The target is a CheY-like chemotaxis protein from Phyllobacteriaceae, or possibly one domain of it.

Target sequence: MSSYFDHNGSTGFGRGKFANDGGPADLSRVMVVGRSRITQIVVAKIVEGLGLKPVMESPETAARALRSLLPGIIVLDGGSENSDCDALIPVIAALRRATGGLRPALVLLSTRLGATTDALTLSGFFDAVVAKPITPEQLQPVLSQLLS

Starting minibinder, 93 residues: MSLEDRLVKVMLKELLKALIKVAPKGKAKKYFKKNKKKFIKKFKKRLPKMFAIGKDIRKEVKELFDEDPKETARQLVEILMRDDIEEAKIILN

Here is the predicted structure of the unmutated complex.
Amino acid sequence: MSSYFDHNGSTGFGRGKFANDGGPADLSRVMVVGRSRITQIVVAKIVEGLGLKPVMESPETAARALRSLLPGIIVLDGGSENSDCDALIPVIAALRRATGGLRPALVLLSTRLGATTDALTLSGFFDAVVAKPITPEQLQPVLSQLLS
Amino acid sequence: MSLEDRLVKVMLKELLKALIKVAPKGKAKKYFKKNKKKFIKKFKKRLPKMFAIGKDIRKEVKELFDEDPKETARQLVEILMRDDIEEAKIILN
């Protein structure tokens, strides 16, 4: 593995090796993936209320978008069966492995099925599971904690 | 007529459709009729709470509704009435 640190920290003479806005994950951005336009509108406003930048994707477009920009957080809306984003799971898992396992952080917007929500949280795959209906009081603390 | 009144009118139709998907049609229709005033009250309570979450949500929902009233109402019912539909499913099956 090549070192990304030089011997004396004097990378100031190297031109354009790393742009600060071209880092591995953009912590100012929250990607919201789902099929419900209403849910995406609501979540986008909640994200904006934290001073963050929402990026809206469908389950079909999200993988390509992730190649162009790696957000700090992905919010998955699985729909009524909690499954709309299942095809993305392997993609996100691979991205997390490539970034040391921490980014993007993963939030599931879940139906109110209780036991299913608890099982997903206990599995450790999602960093957080938030029940619908989504409110700023439920989602904003989760997003803030995941970015700290 | 307010956006909320227009939404509630179509959302009632979509709620009945959702109930028919989870319960026998006759039972769903009877349950809907029996509880219609309660559902209207819930829509009128829950829609403003959702719109208050952020600036422009109401406007964006109106734009979606003007474009496709049925699909917008269906999504609103799915979001706002999921627990009520699940309760009905349990009661009627």
């Amino acid at each position: 593995m090549s070192s990304y640190f030089d011997h004396n920290g004097s990378t100031g003479f190297g031109r354009g090796k790393f742009a600060n806005d071209g880092g591995p994950a953009d912590l100012s951005r929250v990607m919201v993936v789902g099929r419900s336009r209403i849910t995406q509108i609501v979540v986008a406003k909640i994200v904006e209320g934290l001073g963050l930048k929402p990026v809206m994707e469908s389950p079909e477009t999200a993988a390509r978008a992730l190649r162009s920009l790696l957000p700090g957080i992905i919010v998955l809306d699985g729909g009524s069966e909690n499954s709309d984003c299942d095809a993305l799971i392997p993609v996100i898992a691979a991205l997390r492995r490539a970034t040391g396992g921490l980014r993007p952080a993963l939030v599931l917007l879940s139906t109110r099925l209780g036991a299913t929500t608890d099982a997903l949280t206990l599995s450790g795959f999602f960093d957080a599971v938030v029940a619908k209906p989504i409110t700023p009081e439920q989602l904003q603390p989760v997003l803030s904690q995941l970015l700290s | 007529m307010s956006l909320e009144d227009r939404l509630v009118k179509v959302m009632l139709k979509e709620l009945l459709k959702a109930l028919i998907k989870v319960a026998p049609k006759g039972k769903a229709k009877k349950y809907f009729k029996k509880n219609k005033k309660k559902f209207i009250k819930k829509f009128k309570k829950r829609l403003p709470k959702m719109f208050a979450i952020g600036k422009d949500i109401r406007k964006e929902v109106k734009e979606l509704f003007d474009e496709d009233p049925k699909e917008t109402a269906r999504q609103l019912v799915e979001i706002l009435m999921r627990d009520d539909i699940e309760e009905a499913k349990i009661i009627l099956n």

The site centres on a target helix bearing nonpolar Ile38, Ile41 and Val42 alongside Arg37, Thr39 and Lys45. Target loops around Thr111 and Lys132 adjoin it, and the binder faces this surface with its second, third and fourth helices.

Every structure and effect described here is computed rather than measured. Each variant carries binder substitutions made on the template, meaning the best design so far, and is compared with it.

## Variant 1

Would the p.Met50Arg and p.Glu78Asn variant be preferred over the template for engaging the target?

Prediction: No, the template is expected to bind far better. Binder Met50 rests against target Ile38 and Val42, whereas Arg50 moves to target Pro133 and hydrogen-bonds to the Ile134 backbone. Binder Asn78 loses a faint contact with target Ser80, and binder Val61 and Ile79 each lose a contact with the target helix. Lost nonpolar packing is a plausible cause, though neither substitution is tested alone.

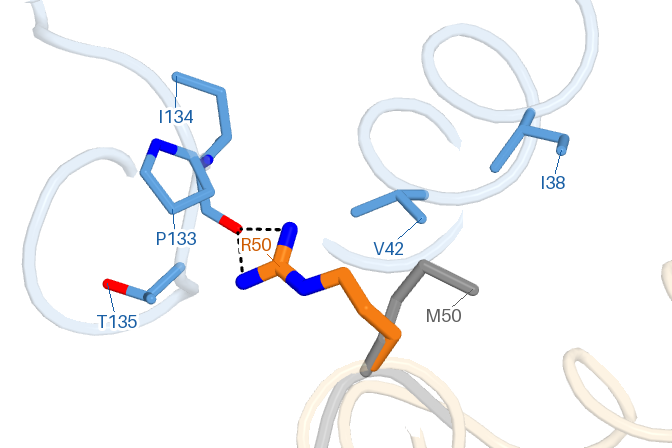
Binder p.Met50Arg, old side chain gray and new orange, with target Ile38, Val42, Pro133 and Ile134 in blue. The close-ups each come from a single predicted structure, whose polar contacts are dashed; some don't hold up in repeat predictions, and the text doesn't count them.

## Variant 2

What is the call on p.Ile57Asn with p.Asp83Tyr: keep, cut, or indifferent?

Prediction: Cut; modelled binding worsens greatly. In the template, binder Ile57 covers target Ile41, Val42 and Lys45, and binder Asp83 forms a salt bridge with target Arg112. The variant cannot be placed reliably, so its contacts are unknown. Polar asparagine may be a poor partner for that largely nonpolar patch.

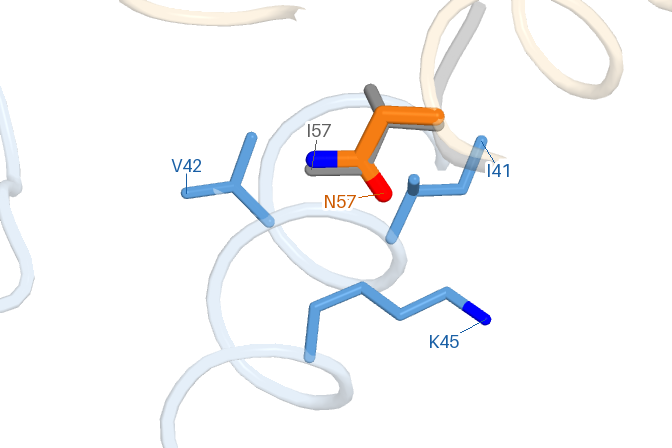
Binder p.Ile57Asn with target Ile41, Val42 and Lys45.

## Variant 3

How do p.Ile57Trp and p.Gln75His affect this binder?

Prediction: It probably falls far short of the template. Binder Gln75 lies against target Ser36 and Ile38 and hydrogen-bonds to the backbone of Arg37 and Ile38. No dependable arrangement emerges for the variant. Histidine may miss those bonds, or tryptophan may be too bulky for the place of binder Ile57.

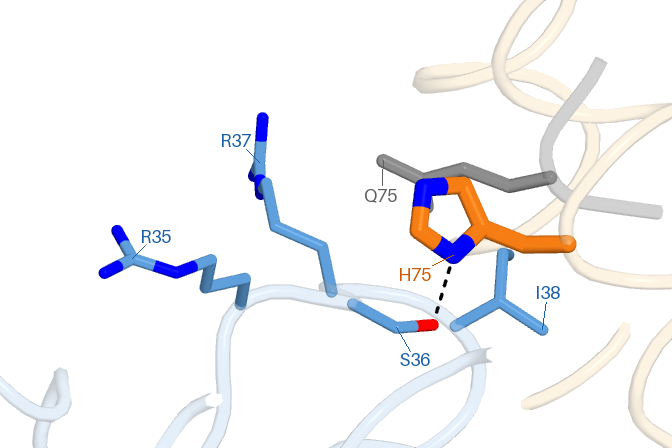
Binder p.Gln75His with target Ser36, Arg37 and Ile38.

## Variant 4

Do p.Gln75Arg and p.Leu76Ile disrupt association with the target?

Prediction: Yes, computed association is severely disrupted. Binder Gln75 and Leu76 both meet target Ile38 in the template, while the variant's position is uncertain. Arginine is longer than glutamine and its side chain cannot accept hydrogen bonds, which may undo the backbone pairing. The differently branched isoleucine could also contribute.

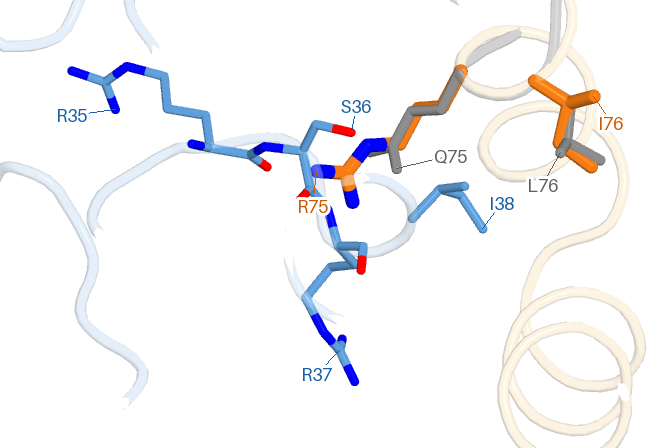
Binder p.Gln75Arg and p.Leu76Ile laid onto the template's pose, with target Ser36, Arg37 and Ile38.

## Variant 5

Would p.Leu64Trp with p.Leu76Phe be preferred over the template?

Prediction: No, the template is modelled to bind better. Binder position 64 keeps target Arg37 but trades Ile41 for Ile38, which binder position 76 still touches. Binder Met50 loses target Val42, and binder Val61 loses target Ile38, suggesting that the larger rings crowd their neighbours.

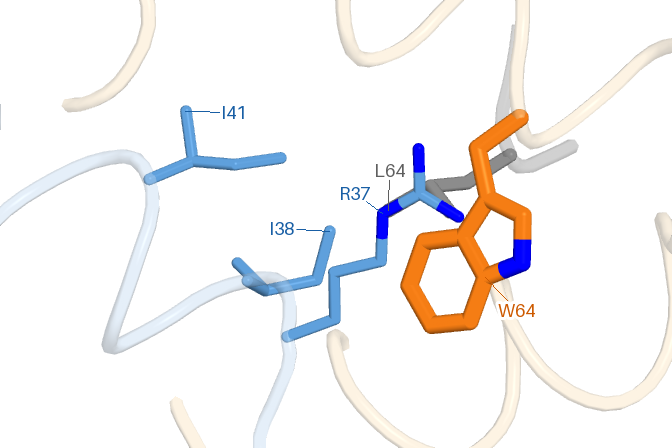
Binder p.Leu64Trp with target Arg37, Ile38 and Ile41.

## Variant 6

Keep, cut, or indifferent on p.Thr72Phe with p.Glu78Ser?

Prediction: Cut; expected binding drops sharply. Binder Thr72 only grazes target Ile38, as binder Glu78 does target Ser80, and the variant has no trustworthy placement. Such light contacts do not explain so large a loss.

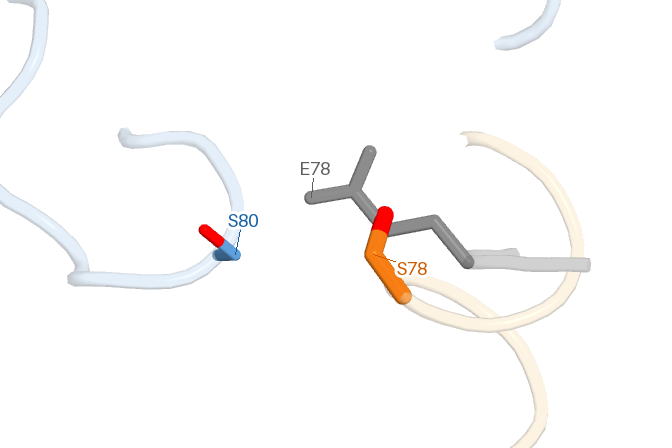
Binder p.Glu78Ser with target Ser80.

## Variant 7

How does the binder fare with p.Arg82Ser and p.Asp83Tyr?

Prediction: It probably outperforms the template by a wide margin. Binder Ser82 retains the contact with target Thr111. Binder Tyr83 gives up the salt bridge to target Arg112 but lies against both Arg112 and Leu113. Binder Glu78 now reaches target Gly79 and forms a salt bridge with Lys132, although it also nears the like-charged Asp77.

Removing a long, positive side chain near target Arg112 and Lys132 may let the fourth helix settle better, and tyrosine offers more packing surface. Their shares cannot be separated. Both substitutions enter the template.

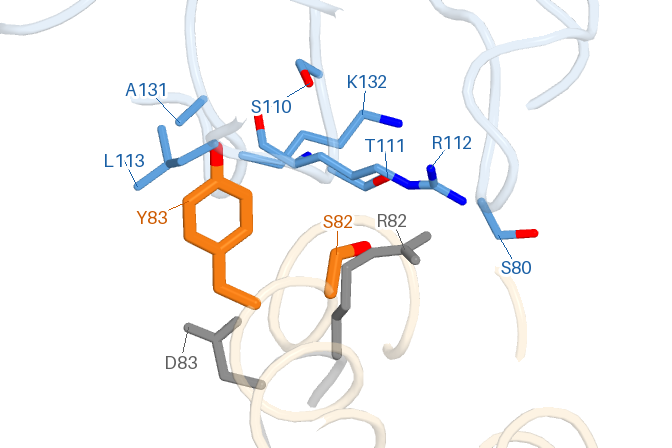
Binder p.Arg82Ser and p.Asp83Tyr with target Thr111, Arg112, Leu113 and Lys132.

## Variant 8

Do p.Ile79His and p.Tyr83Gln disrupt the binder's association?

Prediction: No, modelled association is promoted. Binder His79 keeps isoleucine's contacts with target Ile38, Thr39 and Val42, extends to Pro133 and Ile134, and hydrogen-bonds to Thr39. Binder Gln83 leaves target Arg112, stays on Leu113 and hydrogen-bonds to the Lys132 backbone. The pair seems to add well-placed polar bonds while preserving most packing. Both are carried forward, joining binder Ser82 in the template.

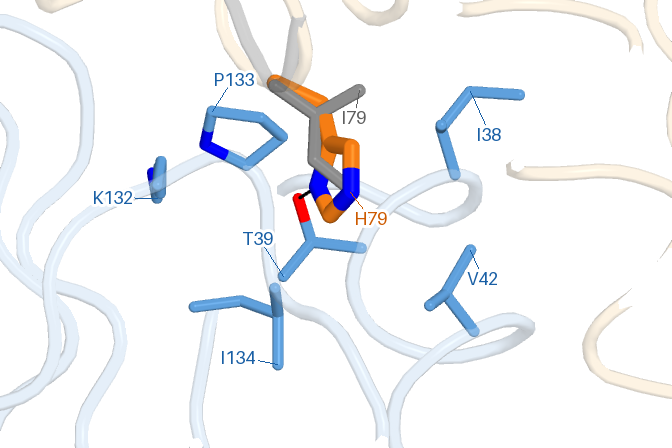
Binder p.Ile79His with target Ile38, Thr39, Val42, Pro133 and Ile134.

## Variant 9

Would p.Met50Tyr with p.Leu76Trp be preferred for engaging the target?

Prediction: No; neither design is expected to bind better, so the template stays. Binder Tyr50 keeps target Val42 and exchanges Ile38 for Ile134, bonding to its backbone, while binder Trp76 remains on target Ile38. Binder Ile53, Glu60 and Thr72 gain contacts, but binder His79 loses packing against target Ile38 and Thr39. Gains and losses appear to cancel.

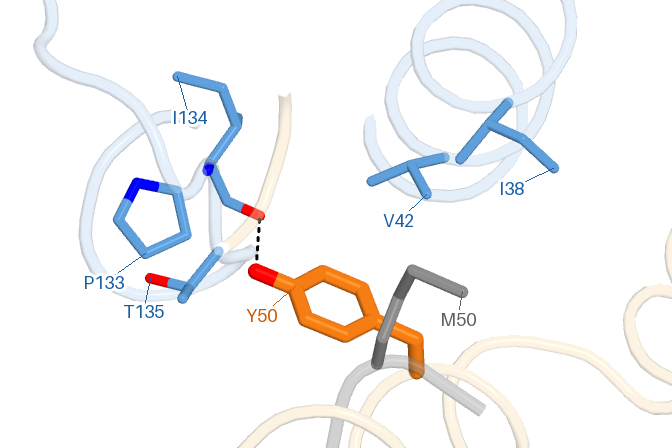
Binder p.Met50Tyr with target Ile38, Val42 and Ile134.

## Variant 10

What is the call on p.Ile57Leu with p.Gln83Pro?

Prediction: Indifferent; computed binding is flat, and neither is adopted. Binder Leu57 holds target Ile41 but loses Val42 and Lys45. Binder Pro83 touches target Pro133 in place of Leu113 and the Lys132 backbone. Binder Glu60 leaves target Ile41 and forms a salt bridge with Lys45, which may compensate.

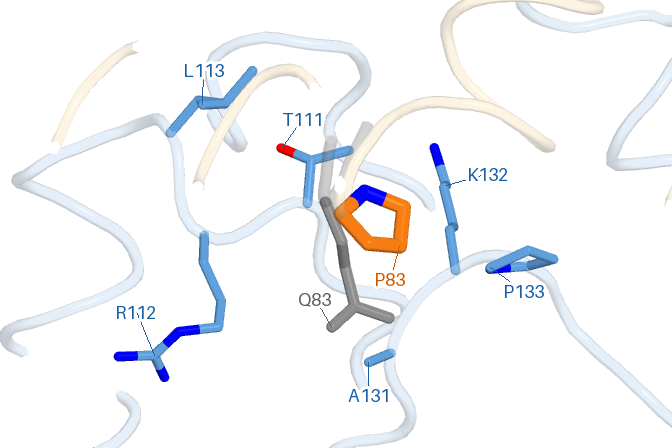
Binder p.Gln83Pro with target Leu113, Lys132 and Pro133.

## Variant 11

How does the binder compare after p.Ile53Lys and p.Ile57Val?

Prediction: It probably underperforms the template. Binder Lys53 retains target Pro136 but loses Ile46, and the shorter binder Val57 no longer reaches target Val42. Binder Glu60 again pairs with target Lys45, apparently without making up for thinner nonpolar coverage and a new charge on this patch.

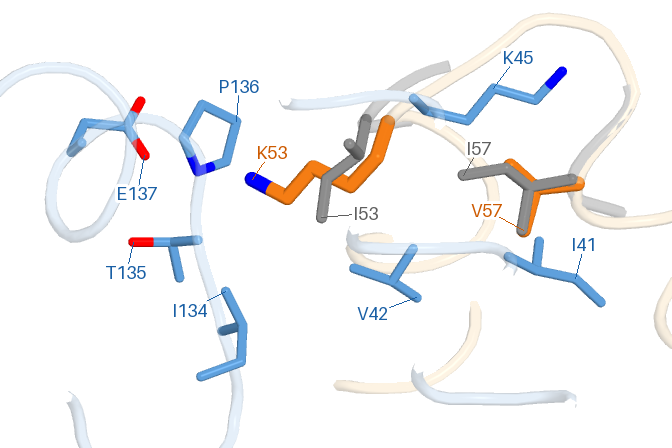
Binder p.Ile53Lys and p.Ile57Val with target Ile41, Val42, Lys45 and Pro136.

## Variant 12

Is association disrupted by p.Leu80Phe and p.Ser82Val?

Prediction: Yes, it is expected to weaken. Binder position 80 only brushes target Pro133 with either side chain, and binder Val82 adds target Lys132 to the Thr111 contact. However, binder Ile53 loses target Ile46, and binder His79 loses packing against target Thr39. The added bulk may shift how the binder sits.

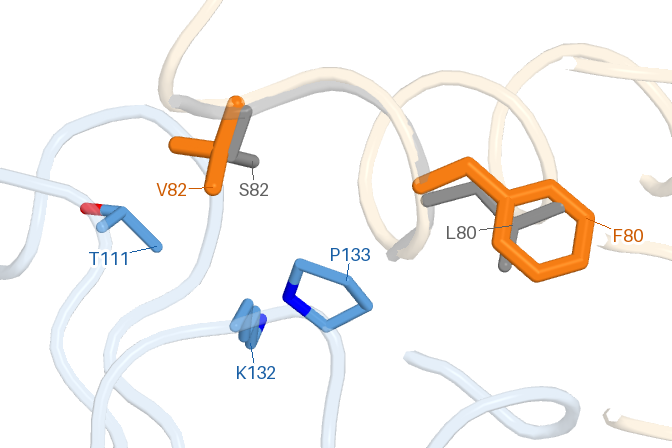
Binder p.Leu80Phe and p.Ser82Val with target Thr111, Lys132 and Pro133.

## Variant 13

Would p.Gln83Arg with p.Glu86Asp be favored over the template?

Prediction: No; predicted binding is about equal, and the template is retained. Binder Arg83 stays on target Leu113 but lacks the bond to the Lys132 backbone. Binder Asp86 keeps target Leu113, bonds to its backbone and adds Arg112. One backbone bond may stand in for the other.

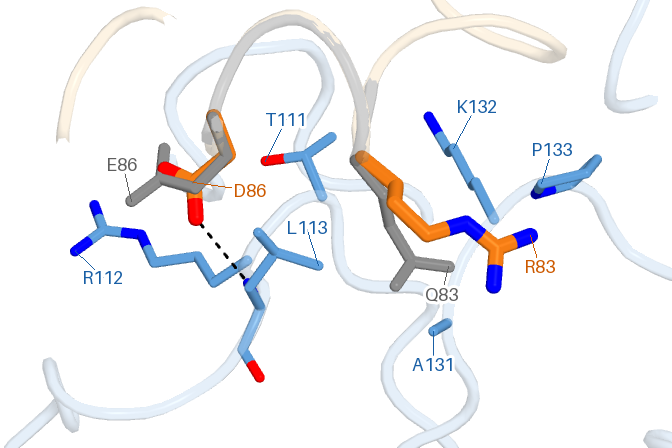
Binder p.Gln83Arg and p.Glu86Asp with target Arg112, Leu113 and Lys132.

## Variant 14

Keep, cut, or indifferent on p.Ser82Gly with p.Gln83Gly?

Prediction: Indifferent; modelled binding holds level, and the template stands. Both glycines merely skim target Thr111, and glutamine's contacts with target Leu113 and Lys132 disappear. These side chains therefore seem dispensable, which suggests, without proving, that binder His79 matters more to the gain in variant 8.

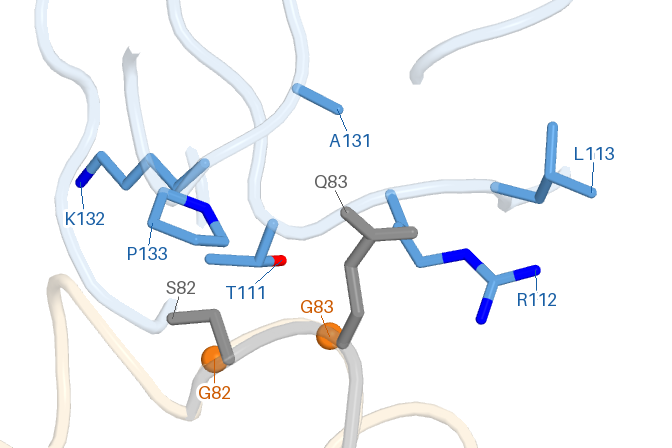
Binder p.Ser82Gly and p.Gln83Gly with target Thr111, Leu113 and Lys132.

## Variant 15

What effect do p.Lys55Ser and p.Gln83Met have on this binder?

Prediction: It probably matches the template, which stays in place. Binder position 55, in a loop, has no lasting target contact either way. Binder Met83 spreads over target Thr111, Arg112, Leu113 and Ala131 but loses the Lys132 backbone bond. The broader contact brings no evident advantage.

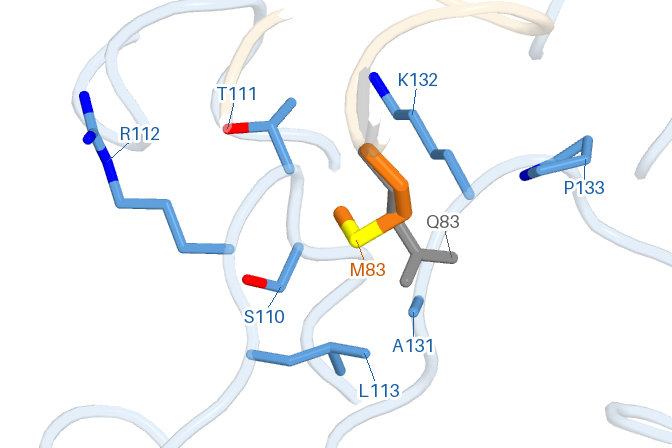
Binder p.Gln83Met with target Thr111, Arg112, Leu113 and Ala131.

## Variant 16

Do p.Gln83Gly and p.Asp84Glu disrupt association?

Prediction: No, computed association is essentially unaffected, and neither is carried forward. Binder Gly83 lets go of target Leu113 and Lys132, and binder position 84 makes no persistent contact before or after. Binder Leu64 also loses target Arg37. Again, glutamine's contacts appear unnecessary.

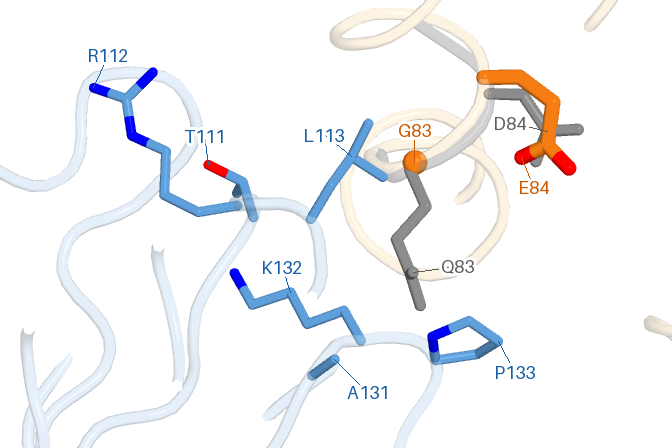
Binder p.Gln83Gly and p.Asp84Glu with target Leu113 and Lys132.

## Which design ranks best?

Variant 8 does, with far better predicted binding than the starting design. It differs from the start by p.Ile79His, p.Arg82Ser and p.Asp83Gln.

Final sequence: MSLEDRLVKVMLKELLKALIKVAPKGKAKKYFKKNKKKFIKKFKKRLPKMFAIGKDIRKEVKELFDEDPKETARQLVEHLMSQDIEEAKIILN

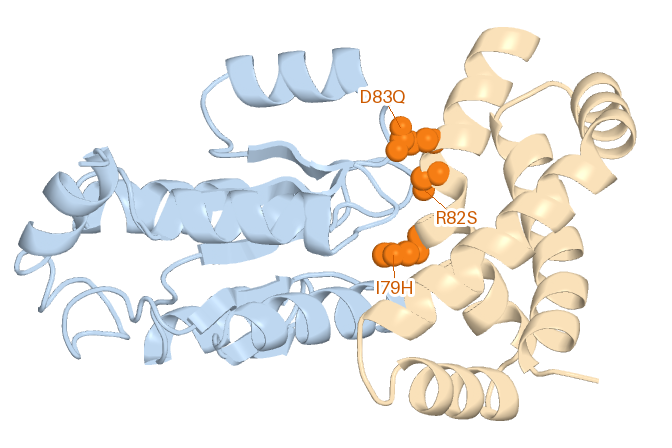
The final complex, target pale blue and binder pale orange, with side chains that differ from the start as orange spheres.

## What does this target want from a binder?

Because substitutions come in pairs, preferences at single positions are inferences. The predictions favor nonpolar side chains at binder positions 50, 53, 57, 61 and 76, covering target Ile38, Ile41, Val42 and Ile46. They also favor polar partners nearby: binder Gln75 for the target backbone at Arg37 and Ile38, binder His79 for target Thr39, and binder Glu78 for target Lys132. Serine or glycine suits binder position 82, and position 83 accepts many side chains once His79 is present.

The predictions disfavor variants that put charged or strongly polar residues at binder positions 50, 53 or 57, or that replace Gln75 or Glu78. Bulk needs care: Tyr50 with Trp76 is tolerated, but designs with Trp57, Trp64 with Phe76, Phe72, or Phe80 with Val82 all rank below their templates.